Swapping residues in a nanobody against a bacterial DUF3467 protein

The target is a bacterial DUF3467 domain-containing protein, possibly just one domain of it: MTTKNDDVSTDVKAGEGAVPPEAVASKIIWNDSNMTSKYANVSNVATTSDEVMFLFGTSTAWNSAQKDVVVNLSDRIIMTPSAAKRFQQVLTRTLEEYEKKFGQLD

The binder is a nanobody, numbered sequentially along its chain, and starts as: QVQLVEYGGGSVQAGGYLRLSCVASGSIFPFDIMGWYRQAPGKERELVASIIRNGDTYYADSVKGRFTISRDNAKNTVYLQMNSLKPEDTAVYYCAANRGVGPPKIYWGQGTQVTVSS

Backbone model:
């Protein structure tokens, strides 16, 4: 395998006499040919010792303390706890960047 | 500041139709739920219809089959087509919107009068 890391972040200036060997990195191919898209405005998360379960769905009702709210669940995604932790970190970073560009979410 | 403005109210005979629209301005963030409430004199404000960003809808039983809600997300506009109007539909109709389910702030329009005479 390659001896070069997969990060080619050095500032390479025009005309330099040495070009680093091209890194051989595993590429990620995001195959979306069977992917579906869902809208969700409600989510819930539950855990067992072995799993984190994300539930996604929709509700057309405003939050009212006096009425039952129906949530139509469309998807359950199951991760290991370690995978869920990584997801949390990516989501947090992404929303922080969103707020920097567009203002604080309320 | 967020502003919701309703259009299309008025007076009509029973069996007639009206179409309301509501344009939301002053927000760079998407609205999730948009919809319509109404309030008749001496009564509490009640939900008439709502629509979420993907197009899924809710209707109060009293208006199912007669009213149709729709939205244009690019224009931040929600519509209510009201057919087969009855005198009991007489009310002030309020546009409403929020940015999500949870502890949401509901944004309200000023209201538009709908009067259905016998």
């Amino acid at each position: 395998m390659t001896t070069k890391n997969d990060d080619v972040s050095t500032d390479v200036k025009a005309g330099e006499g040495a070009v680093p060997p091209e890194a051989v990195a595993s590429k990620i191919i995001w195959n979306d040919s069977n992917m579906t898209s869902k809208y969700a405005n409600v989510s819930n998360v539950a855990t067992t010792s072995d799993e984190v379960m994300f539930l996604f769905g929709t509700s057309t009702a405003w939050n009212s303390a006096q009425k039952d709210v129906v949530v139509n669940l469309s998807d359950r995604i199951i991760m290991t706890p370690s995978a869920a932790k990584r997801f949390q970190q990516v989501l947090t970073r992404t929303l922080e960047e969103y707020e920097k560009k567009f203002g604080q979410l309320d | 500041q967020v502003q919701l403005v309703e259009y299309g109210g008025g007076s009509v005979q029973a069996g007639g139709y009206l179409r309301l629209s509501c344009v939301a301005s002053g927000s760079i963030f998407p609205f999730d739920i948009m919809g319509w409430y109404r309030q008749a004199p001496g009564k509490e404000r009640e939900l008439v219809a709502s629509i979420i960003r993907n197009g899924d809808t809710y209707y109060a039983d009293s208006v199912k089959g007669r009213f149709t809600i729709s939205r244009d997300n690019a224009k931040n506009t929600v519509y209510l087509q009201m057919n087969s109007l009855k005198p009991e539909d007489t009310a002030v109709y309020y546009c409403a919107a929020n940015r999500g389910v949870g502890p949401p702030k509901i944004y309200w329009g000023q209201g538009t009068q709908v009067t259905v005479s016998s």

Every structure and change in binding here is a computer prediction, not an experimental observation.

1. The starting binder has no reliable pose, so its N54 in CDR2 and V101 in CDR3 have no known partners. What are N54D and V101W together likely to do to binding? Likely diminish it. The mutant cannot be placed with confidence either, so no contacts explain the result. The starting design remains the current lead.

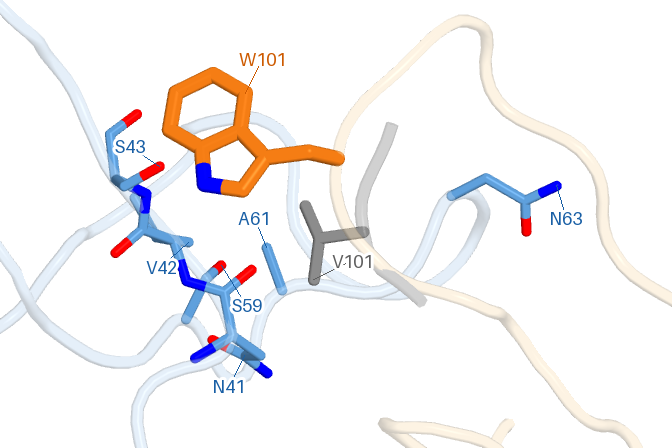
V101W near target N41, V42, S59 and A61, with the old side chain gray, the new one orange and target residues blue. Only one of the repeated predictions is pictured each time, with dashes for its possible hydrogen bonds; a bond that most other predictions lack is treated as absent in the text.

2. Binder G102, in CDR3, likewise has no known partner. Is the G102L mutant predicted to be a stronger binder? Yes, stronger. A pose emerges in which the leucine just grazes target V42. So light a touch explains little, though replacing glycine may also restrict the loop's flexibility. This mutant becomes the current lead.

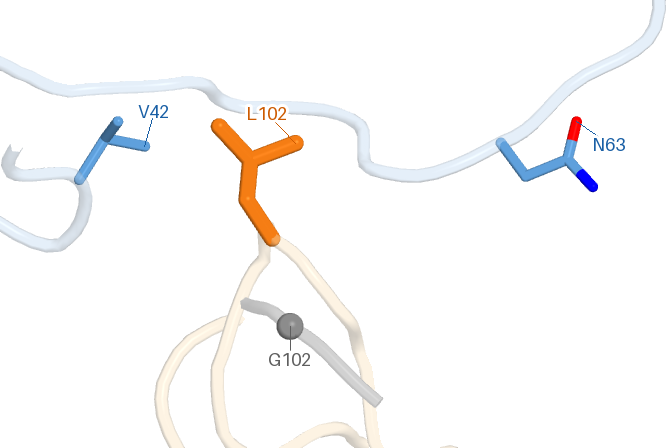
G102L with target V42 and N63.

3. Binder I28 in CDR1 rests against target F102. In CDR3, V101 lies on target N41 and V42, while P103 makes no lasting contact. Is a mutant with I28T, V101W and P103A expected to bind more tightly than the current lead? Yes, more tightly. W101 keeps the valine's partners, adds target S59 and V71, and hydrogen-bonds to S59 and the A61 backbone. T28 only brushes target F102, and A103 stays clear. Binder L47 and S50 gain contact with target W62, while binder I33 leaves T60. The tryptophan's reach is a plausible cause, though the swaps are not separated here. All three are carried forward.

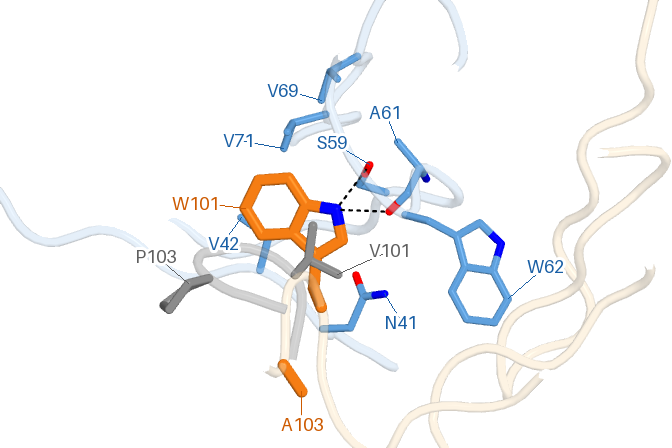
V101W and P103A with target N41, V42, S59, A61 and V71.

4. In CDR1, binder F29 nestles against target Y98, F102, G103 and L105, and D32 hydrogen-bonds to target Y39 and N41. Binder L102 now lies on target N63. What are F29W, D32V and L102S likely to do to binding? Likely diminish it greatly. No dependable pose remains. Valine cannot make the aspartate's hydrogen bonds, but the other swaps may share the blame. The current lead stands.

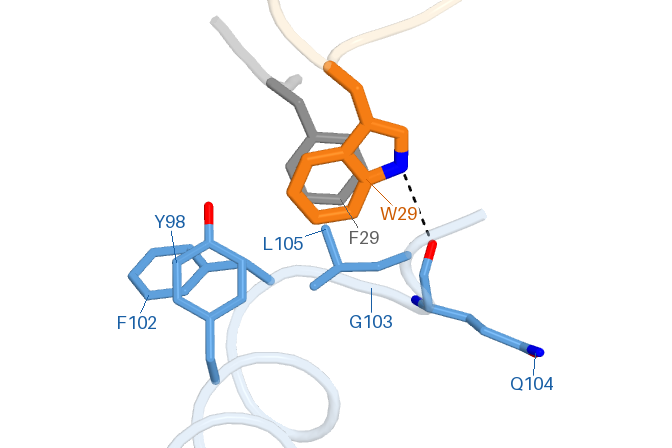
F29W with target Y98, F102, G103 and L105.

5. Binder D32 bonds to target Y39 and N41, R53 in CDR2 leans on Y39, and R99 in CDR3 skims target D106. Is the D32Q, R53E, R99Y mutant predicted to be a stronger binder? No, it is a far weaker one, with no trustworthy pose, and is set aside. Glutamine may be too long to reproduce the aspartate's bonds, and losing both arginines also shifts the binder's charge.

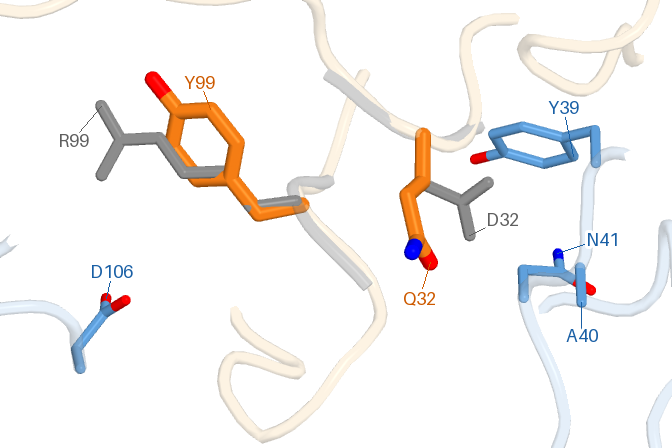
D32Q and R99Y laid onto the earlier design's pose, with target Y39, N41 and D106.

6. In CDR2, binder S50 hydrogen-bonds to the backbone of target T60 and touches W62, while Y58 grazes T60. Is the S50Y, Y58E mutant expected to bind more tightly than the current lead? No, predicted binding is weaker. Y50 contacts target T60 and W62 and hydrogen-bonds to W62, E58 bonds to T60, and binder I33 regains T60. However, binder framework residues Y37 and L47 lose W62, suggesting that the bulky tyrosine displaces it. Neither swap is kept.

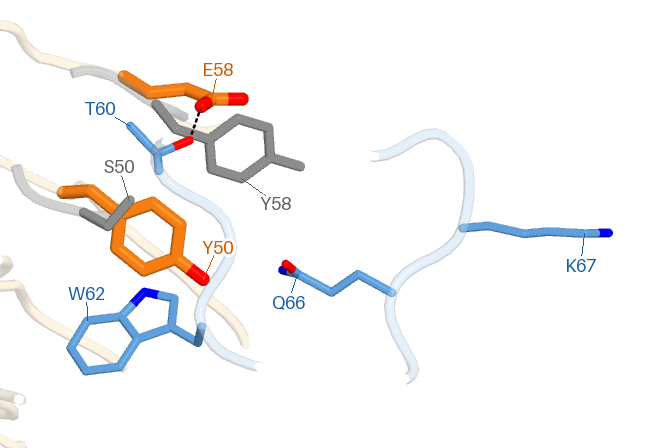
S50Y and Y58E with target T60, W62 and Q66.

7. Binder F29 sits against the patch around target Y98 and F102, D32 bonds to target Y39 and N41, and A96 in CDR3 touches target W62. What are F29L, D32A and A96D likely to do to binding? Likely diminish it sharply. The pose becomes uncertain, and the current lead is unchanged. Removing the aspartate's bonds and putting a charge beside an aromatic ring could each be costly.

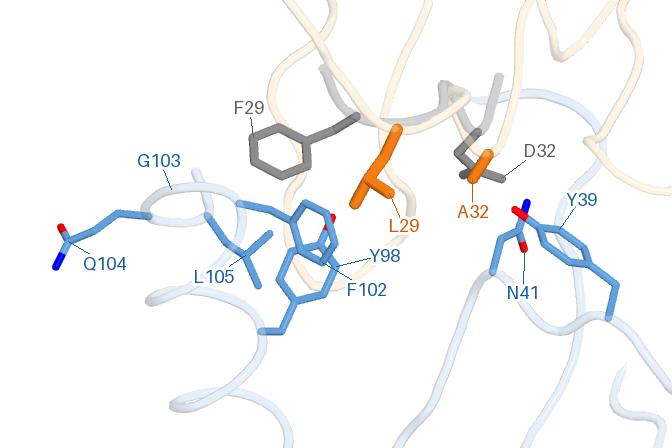
F29L and D32A with target Y39, N41, Y98, F102 and L105.

8. Binder S50 lies between its hydrogen-bond partner, the backbone of target T60, and target W62. Is the S50R mutant predicted to be a stronger binder? No, it is weaker, and is dropped. Arginine keeps both contacts, but binder L47 loses W62, as it did with tyrosine at 50. This position probably needs to stay small to let W62 reach the framework.

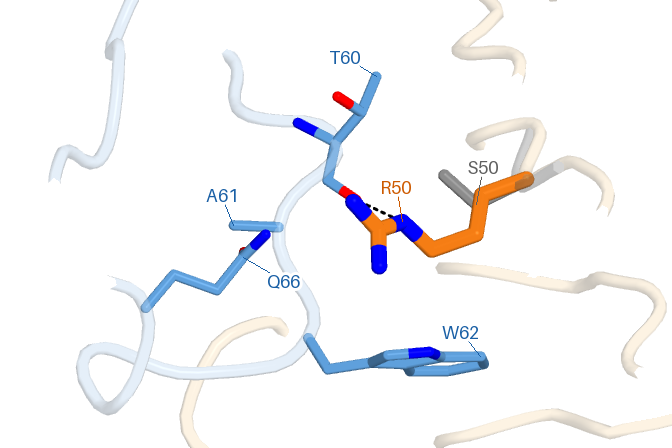
S50R with target T60, A61, W62 and Q66.

9. Binder F29 contacts target Y98, F102, G103 and L105, and N54 rests on target Y39. Is the F29L, N54G mutant expected to bind more tightly than the current lead? Yes, it is. L29 gives up G103 but holds the three hydrophobic partners, so an aromatic ring seems unnecessary. G54 hardly reaches Y39. Binder D56 gains a hydrogen bond to target T58, while S50 loses its bond to T60. Glycine may let the CDR2 turn settle, but either swap could be responsible. Both enter the current lead.

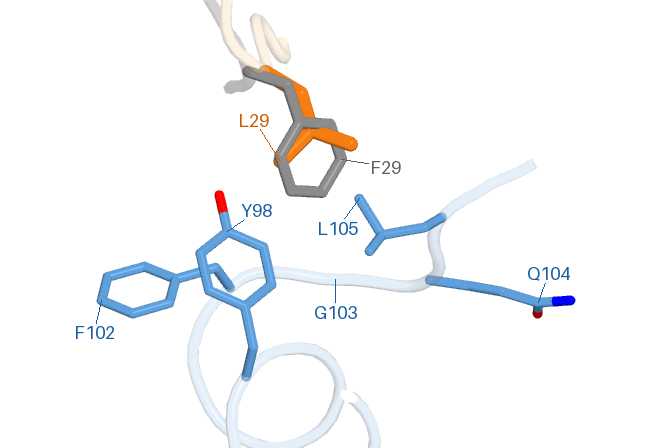
F29L with target Y98, F102, G103 and L105.

10. Binder D32 touches target N41 and bonds to both it and Y39, while binder Y58 now lies against target T60. What are D32S and Y58L likely to do to binding? Likely diminish it greatly. S32 keeps the bond to Y39 but loses N41 altogether. L58 still meets T60, and binder W101 adds target V69. The broken link to N41 is the likeliest cause, although Y58L may contribute. Neither is retained.

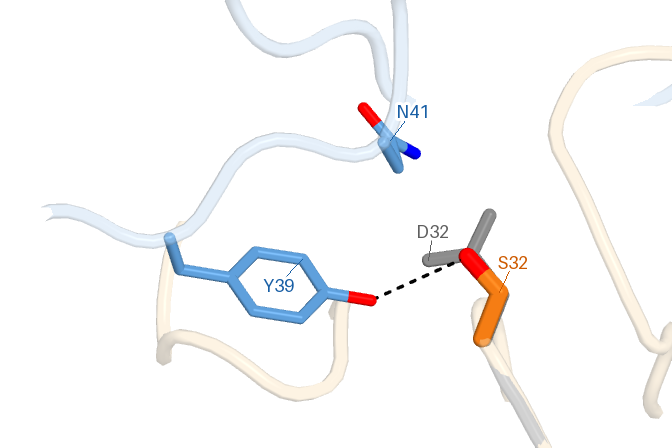
D32S with target Y39 and N41.

11. Binder I52 in CDR2 spans target Y39, T58 and T60. In CDR3, L102 touches target N63 and I106 touches W62. Is the I52L, L102N, I106A mutant predicted to be a stronger binder? No, it is weaker. L52 keeps its partners and adds target S59, but N102 and A106 make no stable contacts. Binder W101 shifts, trading target V71 for V69 and its S59 bond for one to the N41 backbone. Losing hydrophobic CDR3 side chains probably outweighs any gain. The current lead stays.

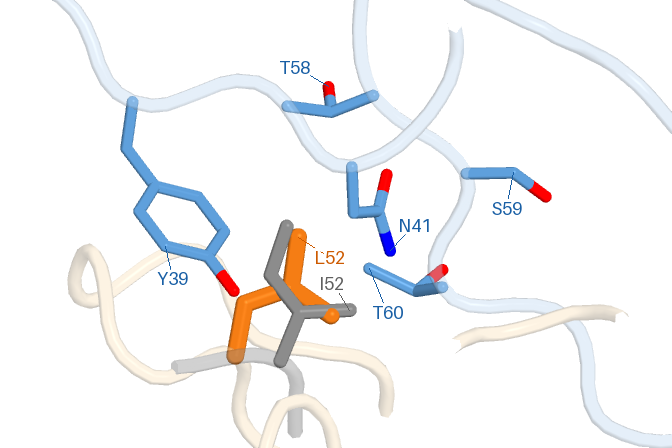
I52L with target Y39, T58, S59 and T60.

12. Binder D32 bonds to target Y39 and N41, I52 covers target Y39, T58 and T60, and I106 meets target W62. Is the D32Y, I52L, I106Y mutant expected to bind more tightly than the current lead? No, predicted binding is much weaker, and no reliable pose is found. I52L was compatible with a pose before, so suspicion falls on the tyrosines, which may be too bulky. The mutant is discarded.

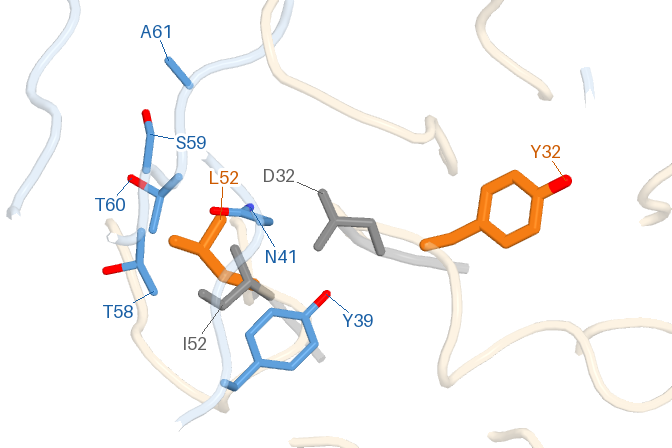
I52L and D32Y laid onto the earlier design's pose, with target Y39, N41, T58 and T60.

13. Binder L29 rests on target Y98, F102 and L105. Binder G35 in CDR1 grazes target W62, and G54 grazes Y39. What are L29M, G35N and G54A likely to do to binding? Likely diminish it greatly. M29 contacts target G103 and L105 but loses both aromatic rings. A54 presses on Y39 and N35 on W62, while binder L47 and S50 lose W62. Disturbing both hydrophobic sites may explain the large drop. None is carried forward.

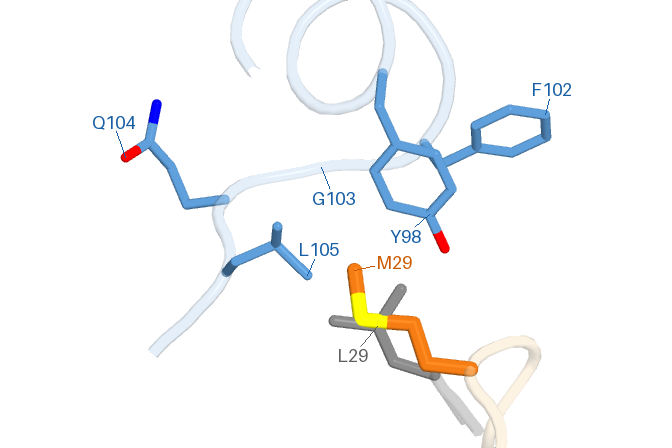
L29M with target Y98, F102, G103 and L105.

14. Binder R53 lies against target Y39. Is the R53Q mutant predicted to be a stronger binder? No, it is weaker, so arginine stays. Glutamine still touches Y39, and binder L102 gains target A61, so the contacts do not account for the loss. Arginine's positive charge may suit the aromatic ring better.

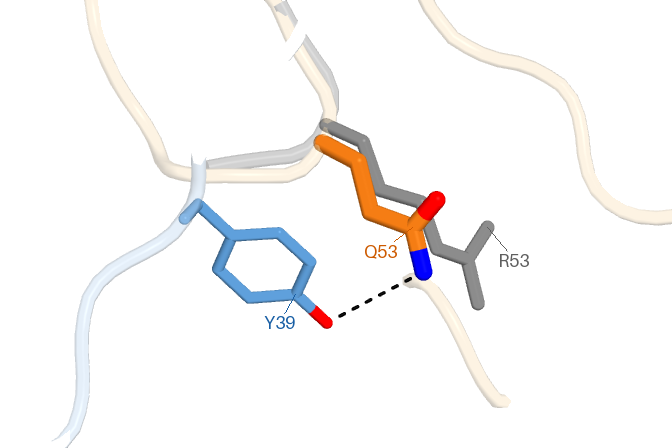
R53Q with target Y39.

15. Binder W101 covers target N41, V42, S59 and V71 and hydrogen-bonds to S59. Is the W101V mutant expected to bind more tightly than the current lead? No, predicted binding is weaker. Valine retains N41, V42 and S59 but loses V71 and the hydrogen bond. This lone swap supports tryptophan's value in this pose, probably through its reach and ring NH, even though it did not help alongside N54D in the unplaced starting design. W101 is kept.

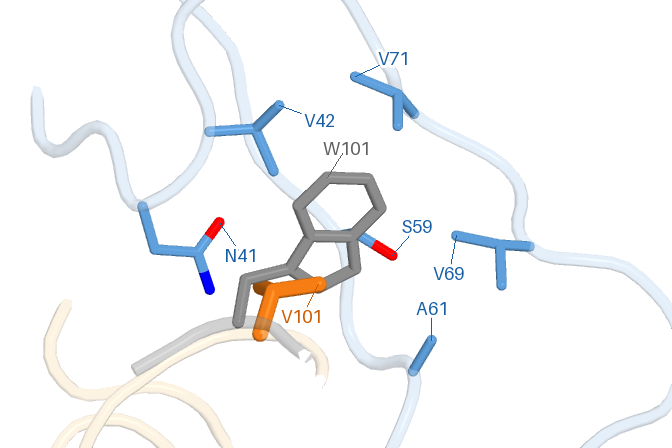
W101V with target N41, V42, S59 and V71.

16. In CDR1, binder I33 contacts target T60 and W62, and G35 skims W62. What are I33V and G35N likely to do to binding? Likely diminish it. V33 only brushes target N41, and N35 scarcely meets W62. Binder W101 gains target V69 and binder L102 gains W62, but binder Y37, L47 and S50 all lose W62. Both G35N mutants lose the L47 and S50 contacts, suggesting that asparagine takes up room W62 needs. The current lead holds.

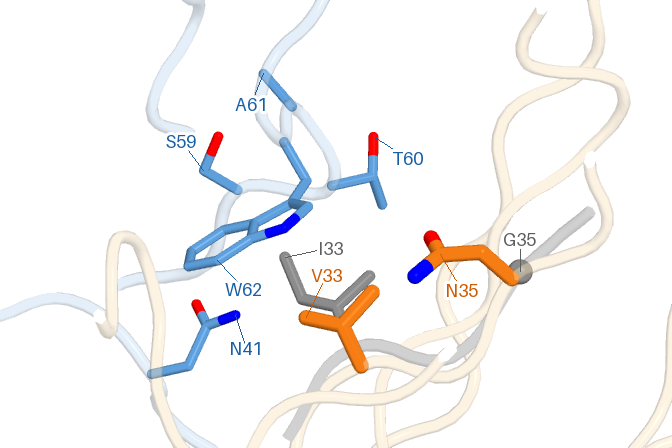
I33V and G35N with target N41, T60 and W62.

17. Binder P30 in CDR1 grazes target Y98, and binder L102 rests on target N63. Is the P30M, L102W mutant predicted to be a stronger binder? No, it is far weaker. M30 gains nothing, and W102 only skims target S43 and N63. Binder S50 regains its T60 backbone bond and W101 adds target V69, but S50 loses W62 and L29 loses target F102. Removing proline may loosen CDR1, or tryptophan may fit poorly. Both swaps are left behind.

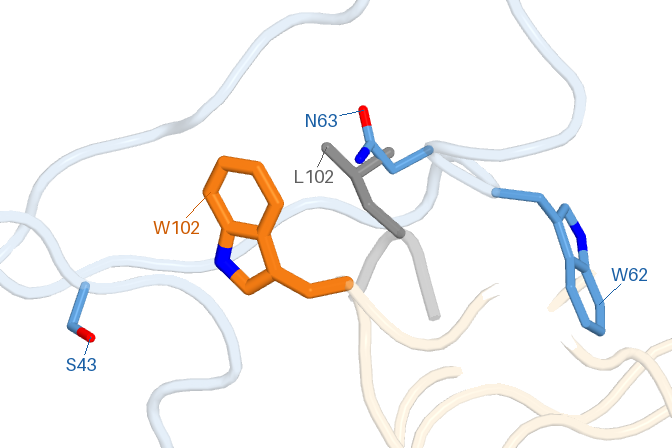
L102W with target S43, W62 and N63.

18. Binder I33 contacts target T60 and W62, while P104 in CDR3 has no steady partner. Is the I33S, P104K mutant expected to bind more tightly than the current lead? Yes, more tightly. S33 keeps W62 but not T60, and K104 lightly touches target N63, which binder L102 leaves. Binder L47, Y58 and W101 gain target A65, Q66 and V69, respectively. The target loop seems to settle more fully against the binder, though neither swap can be credited alone. Both are kept.

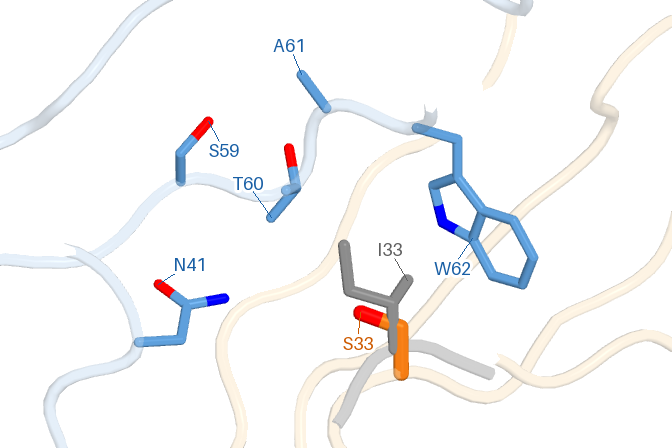
I33S with target N41, T60 and W62.

This mutant is the best design overall. It carries I28T, F29L, I33S, N54G, V101W, G102L, P103A and P104K, has a confidently modelled interface, and is predicted to bind far better than the start.

Its sequence is: QVQLVEYGGGSVQAGGYLRLSCVASGSTLPFDSMGWYRQAPGKERELVASIIRGGDTYYADSVKGRFTISRDNAKNTVYLQMNSLKPEDTAVYYCAANRGWLAKKIYWGQGTQVTVSS

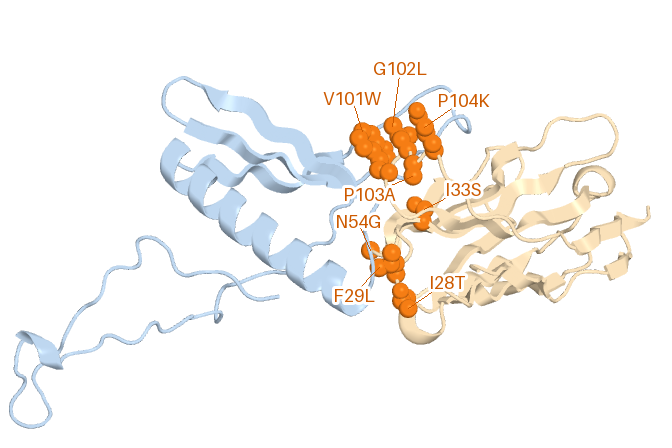
The final complex, with the target pale blue, the binder pale orange and side chains that differ from the start as orange spheres.

The predictions favor a roomy, largely hydrophobic cradle for target W62, which sits in a loop. Binder S33, Y37, L47, S50, A96, N98, L102 and I106 line it, with S50 adding a hydrogen bond. Small residues at 35 and 50 appear to keep it open.

At target Y39 and N41, they favor binder D32, which hydrogen-bonds to both. Every mutant replacing it is predicted to bind far worse, though each also carries other swaps. Binder R53 and I52 flank Y39, and D56 bonds to the target strand at T58. Binder position 101 favors tryptophan, which stretches from target N41 and V42 to S59, V69 and V71. Target Y98 and F102, both helical, form a hydrophobic patch with L105 that suits leucine at binder 29, while binder T28 bonds to the F102 backbone.

The predictions argue against replacing binder D32 or R53, shrinking W101, enlarging 35 or 50, or, less certainly, stripping the hydrophobic side chains from 102 and 106. New contacts are not expected to help when they pull target W62 away from the binder's framework.